The surface covered by this nanobody ran from the N-terminal tail of the target, across aromatic and charged side chains on its helices, to a short loop just beyond them. The target was the small ribosomal subunit protein mS41 from Kickxellaceae, possibly just one domain of it. All structures and binding effects here were computed rather than measured, and they may be mistaken.

Target sequence: MGQFDNPETFLKTIGRGCEKFAEKFKDWDHLFRVSSAAMKSDMGIGPKQRKWILMWTNKFRLGINPYLIQTSKKHTMKRSERLARAKRRRHD

Starting nanobody: DVQLVESGGGLVQPGGSLRLSCAASESIFRGKEMAWYRQGPGEQRELVAVINVNGYTLYADSVKGRFTISRDNAKNMVYLLMSNLRPEDTAVYYCNRLSAEPWGQGTQVTVSS

Modelled complex:
Amino acid sequence: MGQFDNPETFLKTIGRGCEKFAEKFKDWDHLFRVSSAAMKSDMGIGPKQRKWILMWTNKFRLGINPYLIQTSKKHTMKRSERLARAKRRRHD
Amino acid sequence: DVQLVESGGGLVQPGGSLRLSCAASESIFRGKEMAWYRQGPGEQRELVAVINVNGYTLYADSVKGRFTISRDNAKNMVYLLMSNLRPEDTAVYYCNRLSAEPWGQGTQVTVSS
Repeated sequence: MGQFDNPETFLKTIGRGCEKFAEKFKDWDHLFRVSSAAMKSDMGIGPKQRKWILMWTNKFRLGINPYLIQTSKKHTMKRSERLARAKRRRHD
Repeated sequence: DVQLVESGGGLVQPGGSLRLSCAASESIFRGKEMAWYRQGPGEQRELVAVINVNGYTLYADSVKGRFTISRDNAKNMVYLLMSNLRPEDTAVYYCNRLSAEPWGQGTQVTVSS
């Protein structure tokens, strides 16, 4: 039953502000074909979002769906991981 | 090496249906996403649908609600059920992994009255 309507929905689901770049992706093929270098040079996407997008497109290829991961994130996030995540959010 | 074999294409009237099949080698198929692409006359190949190992699907806007991608992991098969076909769906249809080469021969779908 799992389906993403368009790239924007996928980018919203993976989080970390990636949805703000949704208009830069033409279609699904572009989203899954794009390199980190192209995201940087052609689209102006920061390293944090580039890494996150590439990780999730690869996870999707391997059968790990963002909806399922989002549902279980509470159960797997440890205190140390929350602190590291908060530190990365401050750093720019 | 013949790694991808598409079949099930043919001539069909507008509004009709077809079911395409793709037999993939285990090395291409196992544990991986699979996709259908199509290429119309004089056009670039375009992505039609994607299905990952666990059955999540993505569809091009032009085919949403009309096409259904499915897979049979035991048989290394991918299918594309095409409904309510239109003349603009006329193309050679290919299966593959996302953004991968090489391509199979494809299967011709022609929608014409």

Numbering ran sequentially along each chain, not by an antibody scheme. At the start, the binder's CDR2 lay over the target's Phe4, Trp28, Phe32 and Phe60, while CDR1 and CDR3 met the target's Arg61. Each variant was built on the best design so far, called the reference, and compared with it.

## Variant 1: positions 56 and 98

The model said that Tyr56→Asn with Leu98→Glu greatly weakened the interface. The binder's Tyr56 had rested against the target's Gln3, Phe60 and Asn65, and its Leu98 against Phe32 and Arg61. The variant could not be placed reliably on the target. Making both side chains more polar probably sacrificed hydrophobic contact, and the pair was dropped.

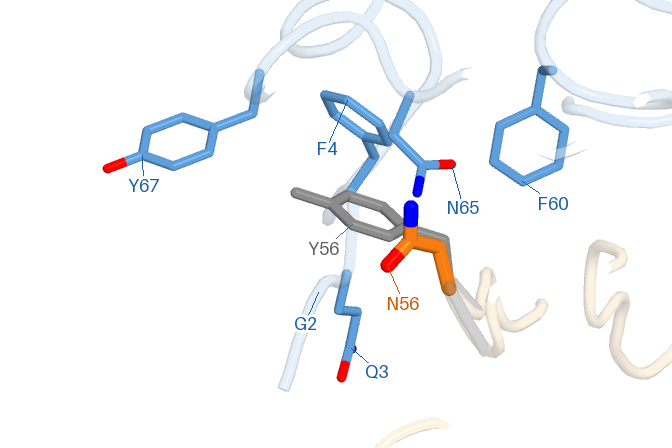
Tyr56→Asn laid onto the earlier pose near target Gln3, Phe60 and Asn65, with the old side chain gray, the new one orange and target residues blue. Only one of the repeated predictions is pictured each time, with dashes for its possible hydrogen bonds; the description keeps to bonds found in a majority of the models.

## Variant 2: positions 31 and 33

Introducing Gly31→Leu and Glu33→Trp sharply decreased predicted affinity. In CDR1, the binder's Gly31 had made no lasting contact, while Glu33 formed a salt bridge with the target's Arg61. No dependable binding mode emerged, and neither mutation was kept. The indole may have been too bulky, or the loop may have needed its flexible glycine.

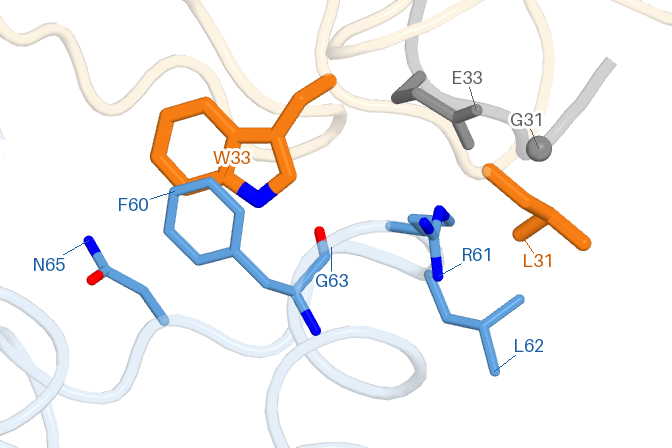
Gly31→Leu and Glu33→Trp near target Phe60, Arg61 and Leu62.

## Variant 3: positions 53, 55 and 56

Relative to the reference, Val53→Thr, Gly55→Asp and Tyr56→Met together made a far poorer predicted binder. Of these CDR2 residues, only Tyr56 had engaged the target substantially; Val53 just brushed the target's Gly63, and Gly55 had no regular partner. With the complex too uncertain to read, the contacts could not identify a cause. The starting design remained the reference.

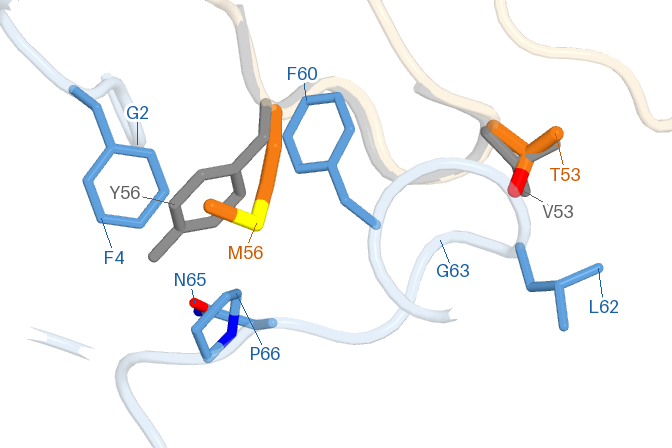
Val53→Thr and Tyr56→Met near target Phe4, Phe60, Leu62 and Gly63.

## Variant 4: positions 56 and 57

In terms of predicted binding, Tyr56→Trp with Thr57→Arg was an improvement. The binder's Trp56 kept the tyrosine's partners and also reached the target's Gly2 and Phe4. Thr57 had only grazed that N-terminal tail, whereas Arg57 made backbone-to-backbone hydrogen bonds with Gly2 and Phe4. Together they seemed to secure the tail along CDR2, although their shares could not be separated. This variant became the reference.

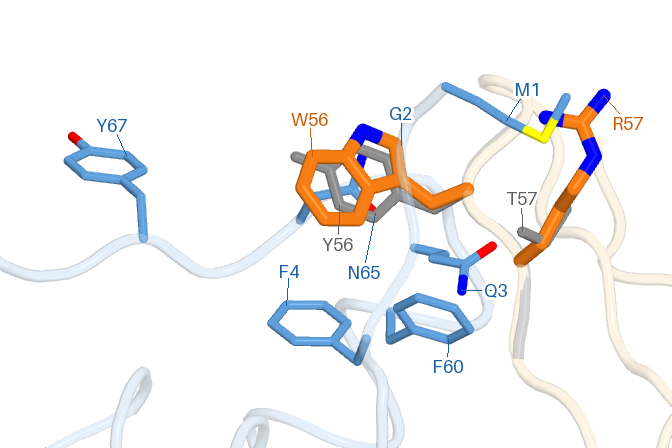
Tyr56→Trp and Thr57→Arg beside target Gly2, Gln3, Phe4 and Phe60.

## Variant 5: positions 32 and 58

Modelled engagement of the target waned steeply with Lys32→Asp and Leu58→Ile. The binder's Lys32 had scarcely met the target's Arg61, but Leu58 sat among the target's Phe4, Trp28, Phe32 and Phe60. No credible pose was found, and both mutations were discarded. Isoleucine branches closer to the backbone and may have fitted this aromatic cluster badly, though the charge reversal could also have contributed.

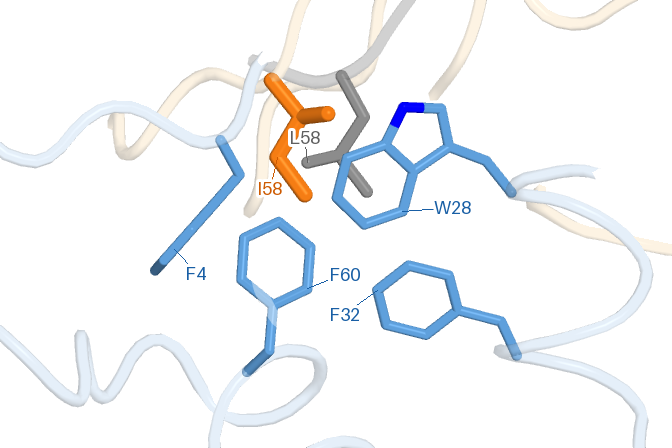
Leu58→Ile among target Phe4, Trp28, Phe32 and Phe60.

## Variant 6: positions 33 and 99

According to the model, Glu33→Asn with Ser99→Ala severely weakened the interface. Asparagine removed the charge that had paired with the target's Arg61, and alanine removed a hydroxyl lying loosely near the target's Arg33 and Arg61. Losing both together may have left Arg61 poorly partnered, but no trustworthy complex was available to check this. The reference stood.

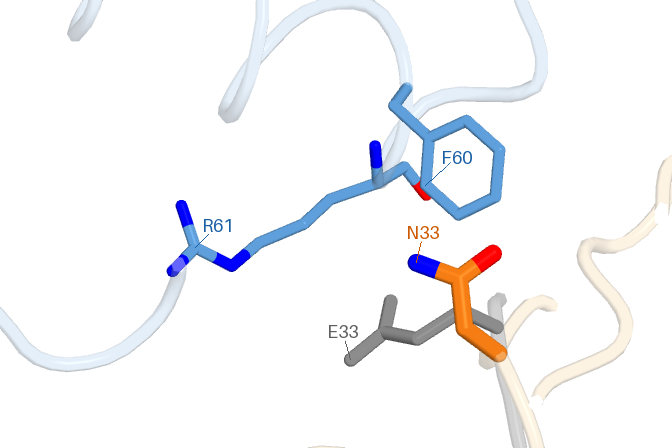
Glu33→Asn beside target Phe60 and Arg61.

## Variant 7: positions 58 and 59

Introducing Leu58→Phe and Tyr59→Phe lowered predicted affinity. The binder's Phe58 still met the target's Trp28, Phe32 and Phe60, but lost Phe4. Its Phe59 stayed against the target's Gln3 while losing the backbone hydrogen bond to Trp28. A rigid ring at 58 may have displaced this stretch of CDR2, and the pair was not retained.

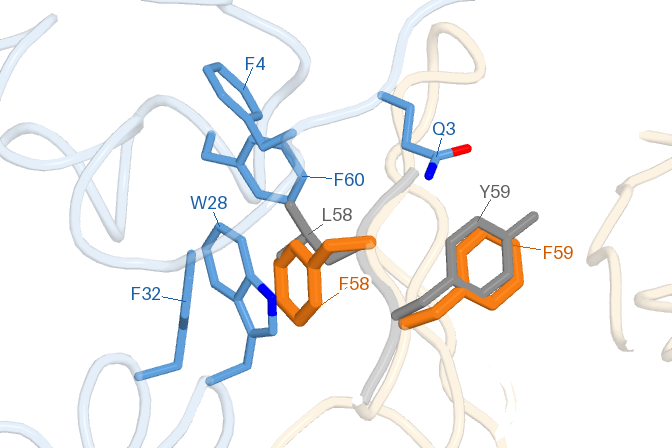
Leu58→Phe and Tyr59→Phe near target Gln3, Phe4, Trp28 and Phe60.

## Variant 8: positions 52 and 99

Compared with the reference, Asn52→Ser plus Ser99→Pro gave a much poorer predicted binder. The binder's Asn52 had hydrogen-bonded to the target's Phe60 backbone and to Asn65, while Ser99 was peripheral. The variant found no convincing placement and was set aside. Serine may have been too short to bridge those partners, or proline may have distorted CDR3.

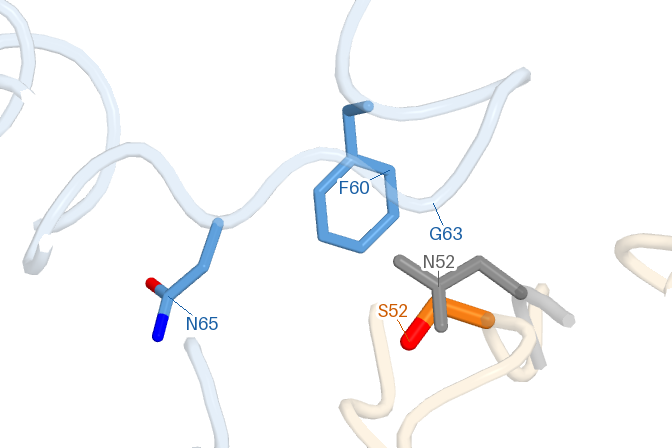
Asn52→Ser near target Phe60, Gly63 and Asn65.

## Variant 9: positions 53 and 99

For predicted binding, Val53→Phe with Ser99→Phe was neither a clear gain nor a clear loss. The binder's Phe53 only skimmed the target's Gly63, much as valine had. Its Phe99 settled against the target's Phe32 and Arg33, yet that added contact brought no net benefit. Both positions appeared to have room for a ring, and the reference was unchanged.

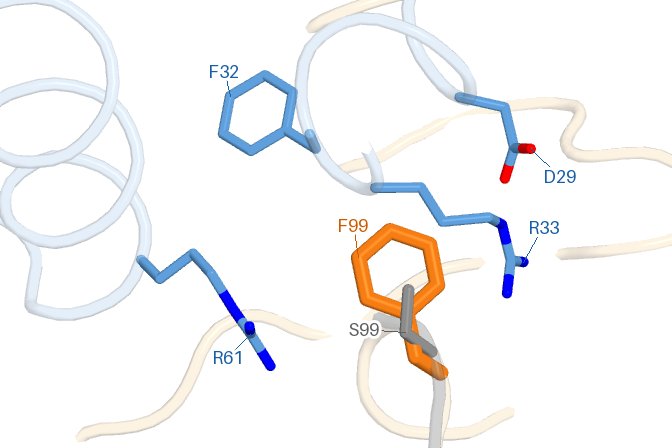
Ser99→Phe beside target Phe32, Arg33 and Arg61.

## Variant 10: positions 33 and 59

Predicted engagement waned with Glu33→Asp and Tyr59→Phe. The binder's Asp33 preserved the salt bridge to the target's Arg61, and Phe59 kept its contacts with Gln3 and Trp28 while adding a backbone hydrogen bond to Phe4. Elsewhere, the binder's Asn52 slipped off the target's Gly63, but other contacts appeared, including a hydrogen bond from binder Tyr37 to target Asp29. The contacts did not explain the decline, and neither mutation was kept.

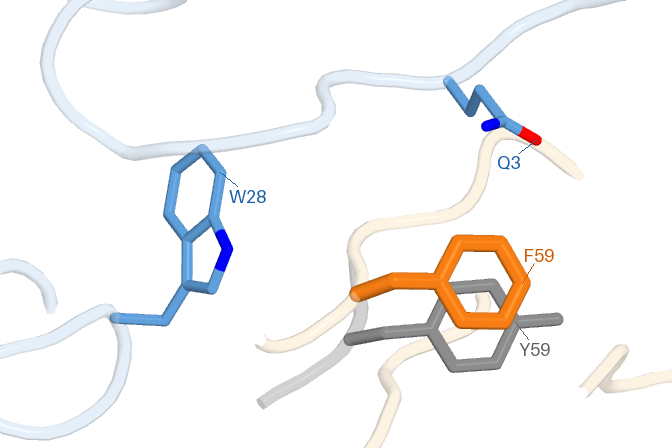
Tyr59→Phe beside target Gln3 and Trp28.

## Variant 11: positions 31 and 58

The model indicated that Gly31→Leu with Leu58→Thr greatly weakened the interface. The binder's Gly31 had been at the fringe of the target's Arg61, and Leu58 within the aromatic cluster. No reliable complex formed, and the pair was dropped. Small, polar threonine would plausibly fill that cluster poorly, although Leu31 had also appeared in an earlier large loss.

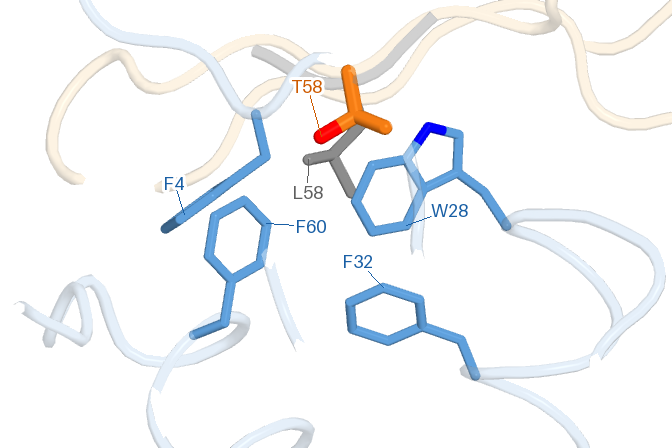
Leu58→Thr laid onto the earlier pose among target Phe4, Trp28, Phe32 and Phe60.

## Variant 12: positions 53 and 58

Introducing Val53→Leu and Leu58→Tyr reduced predicted affinity drastically. The binder's Val53 had only brushed the target's Leu62 and Gly63, and the position had already accommodated phenylalanine. Suspicion therefore fell on Tyr58, which brought extra bulk and a hydroxyl to the aromatic cluster, though the pose was too doubtful to confirm a clash. Neither went forward.

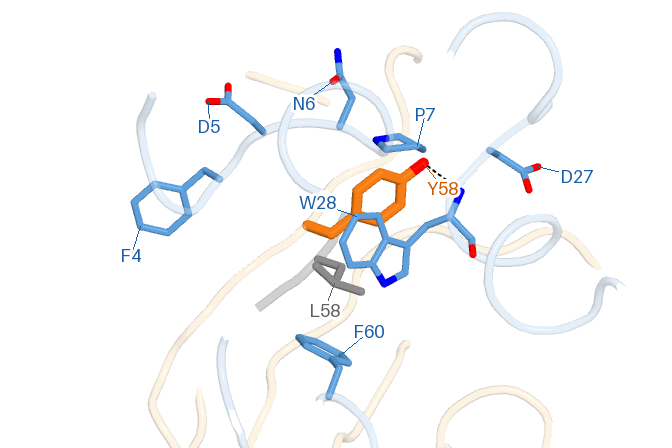
Leu58→Tyr near target Phe4, Asp5, Trp28 and Phe60.

## Variant 13: positions 32 and 59

Relative to the reference, Lys32→Glu with Tyr59→Asn made a poorer predicted binder. The binder's Glu32 stayed marginal to the target's Arg61, forming no salt bridge. Asn59 kept the backbone hydrogen bond to the target's Trp28 but lost the ring's contact with Gln3. Hydrogen bonds from binder Lys64 to target Asp5 and from binder Leu98 to target Arg61 also vanished, suggesting a wider loosening. The reference stayed.

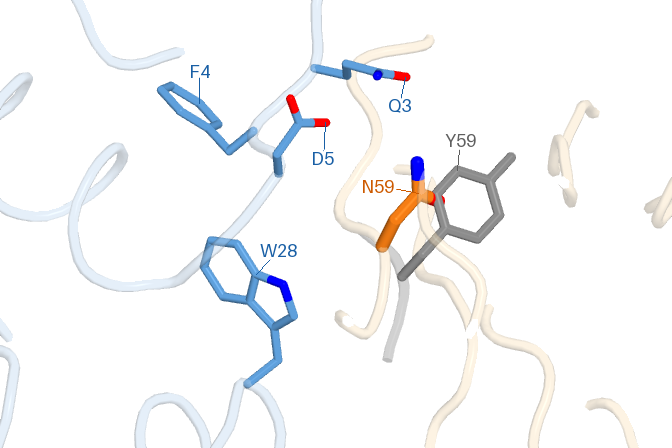
Tyr59→Asn near target Gln3, Phe4, Asp5 and Trp28.

## Variant 14: positions 53 and 58

In terms of modelled binding, Val53→Ala with Leu58→Pro was a long step backward. Alanine trimmed a binder side chain that had made little contact, whereas proline took away leucine's reach into the target's aromatic cluster and constrained the backbone. Proline was thus the likelier cause, although the variant's placement was unresolved. Both were discarded.

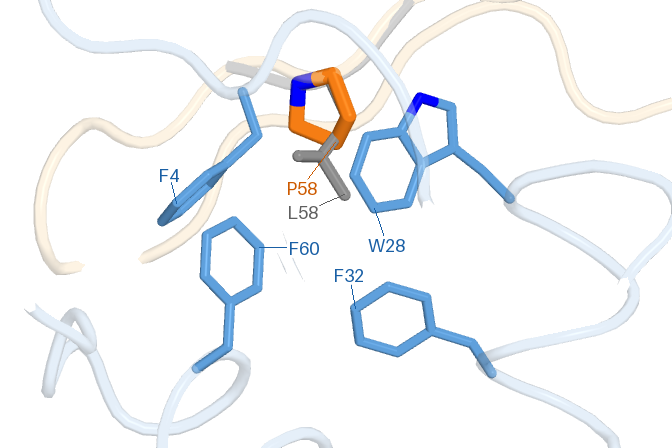
Leu58→Pro laid onto the earlier pose among target Phe4, Trp28, Phe32 and Phe60.

## Variant 15: positions 53 and 55

Predicted engagement intensified with Val53→Thr and Gly55→Asp. Threonine is shaped like valine but carries a hydroxyl, and the binder's Thr53 turned a glancing contact into a hydrogen bond with the target's Leu62 backbone. Asp55, like the glycine before it, only grazed the target's Gly2. The new bond was a plausible, though not isolated, source of the gain. The same pair had fared badly in variant 3, with different residues at 56 and 57. This variant became the reference.

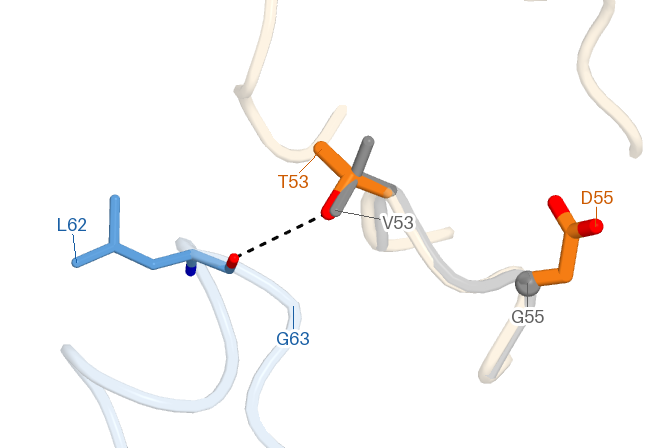
Val53→Thr and Gly55→Asp near target Leu62 and Gly63.

## Variant 16: positions 33, 56 and 98

The model said that Glu33→Ser, Trp56→Met and Leu98→Phe together strengthened the interface. The binder's Ser33 gave up the salt bridge and hydrogen-bonded to the backbone of the target's Arg61. Flexible Met56 kept all of tryptophan's partners, while Phe98 lay against the target's Phe32 and released Arg61.

Nearby, the binder's Ser99 gained a hydrogen bond to Arg61, and its Arg97 no longer sat close to that like charge. Its Arg57 also reached the target's Met1. Relief of repulsion may have helped offset the lost salt bridge, but no single mutation could be credited. The new reference now contained every mutation from variant 3, suggesting that their effect depended on the rest of the binder.

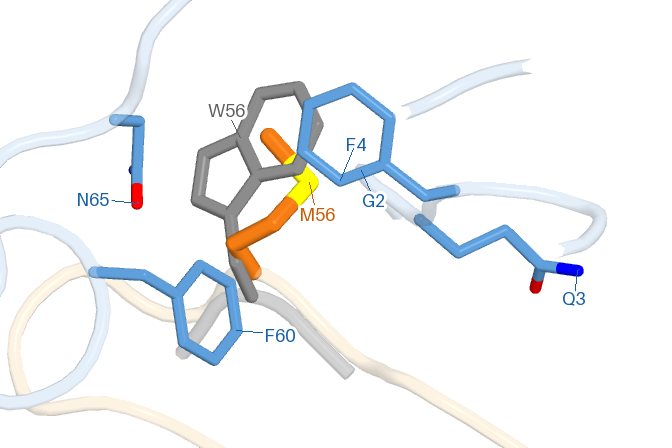
Trp56→Met against target Gly2, Gln3, Phe4, Phe60 and Asn65.

## Variant 17: positions 99 and 100

Introducing Ser99→Gly and Ala100→Leu left predicted affinity about the same. The binder's Gly99 lost the hydrogen bond to the target's Arg61 and merely skirted its Arg33. Position 100 made no consistent contact with either side chain. The serine's bond therefore looked dispensable in this setting, but with nothing gained, the reference was retained.

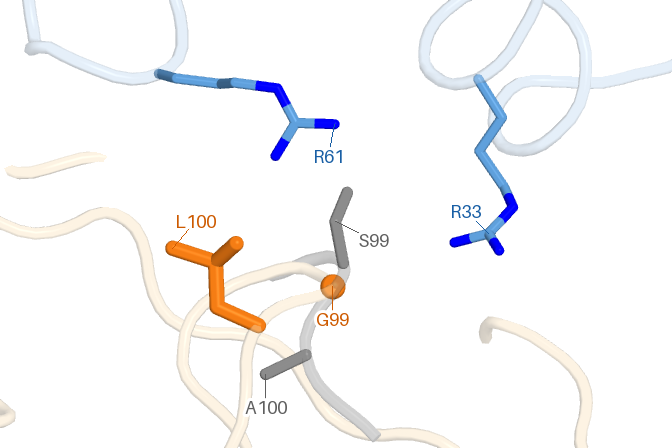
Ser99→Gly and Ala100→Leu near target Arg33 and Arg61.

## Variant 18: positions 52, 56 and 59

Against the reference, Asn52→Gly, Met56→Phe and Tyr59→Phe made a far poorer predicted binder. Glycine removed the amide that had bonded to the target's Phe60 and Asn65, and the phenylalanines replaced residues lying along the target's tail. No secure pose remained, and the set was dropped. Since position 56 had accepted rings before, losing Asn52 seemed a likelier cause, with Phe59 possibly contributing.

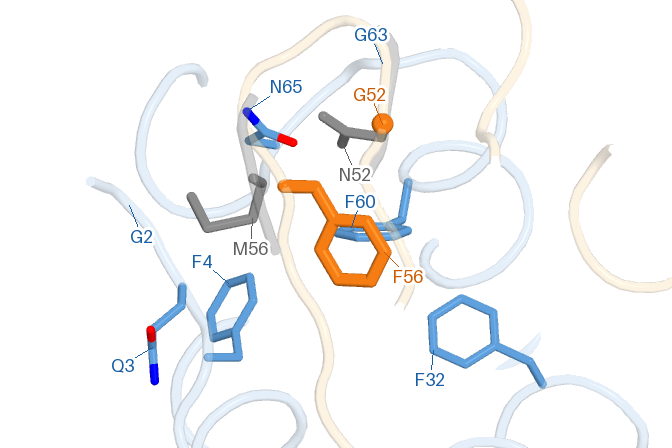
Asn52→Gly and Met56→Phe laid onto the earlier pose near target Phe4, Phe60, Gly63 and Asn65.

## Variant 19: positions 55 and 58

For predicted binding, Asp55→Asn with Leu58→Ile was a step backward. The binder's Asn55 stayed at the edge of the target's Gly2. Ile58 kept the target's Trp28, Phe32 and Phe60 but lost Phe4, and the binder's Tyr59 lost its backbone hydrogen bond to Trp28. The same losses had accompanied Phe58, suggesting that leucine's shape mattered beyond its hydrophobicity. Neither mutation was kept.

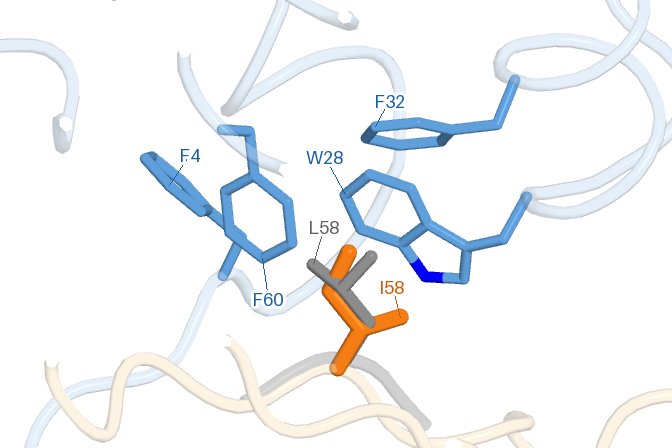
Leu58→Ile among target Phe4, Trp28, Phe32 and Phe60.

## What the target asked of a binder

The best design overall was variant 16, carrying Glu33→Ser, Val53→Thr, Gly55→Asp, Tyr56→Met, Thr57→Arg and Leu98→Phe. It was predicted to bind far better than the start, with moderate confidence in its interface.

Final nanobody: DVQLVESGGGLVQPGGSLRLSCAASESIFRGKSMAWYRQGPGEQRELVAVINTNDMRLYADSVKGRFTISRDNAKNMVYLLMSNLRPEDTAVYYCNRFSAEPWGQGTQVTVSS

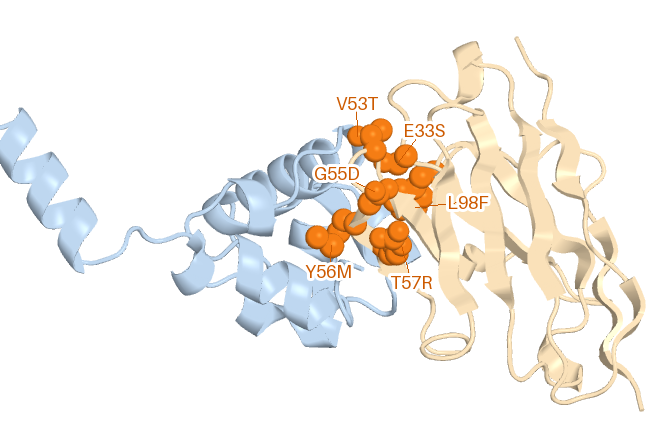
The whole final complex, with the target pale blue, the binder pale orange and side chains differing from the start as orange spheres.

The predictions favored an interface carried by CDR2, with binder Leu58 among the target's Phe4, Trp28, Phe32 and Phe60. Along the target's tail, they favored a large hydrophobic residue at 56, either tryptophan or methionine, together with Arg57 and its backbone hydrogen bonds, and tyrosine at 59. Near the target's Phe60 to Asn65, they favored compact hydrogen-bonding side chains: binder Asn52, Thr53 and the unvaried Asn54.

Outside CDR2, the preferred combination put binder Phe98 against the target's Phe32 and Ser33 against the backbone of its Arg61, with no salt bridge required. Binder positions 99 and 100 appeared to offer some freedom.

The changes to avoid, by these predictions, were replacements of binder Leu58, Asn52 or Tyr59, leucine at 31, and acidic residues at 32. Every variant containing one fared worse, although each also carried other mutations, so the blame attached to any single position remained an inference.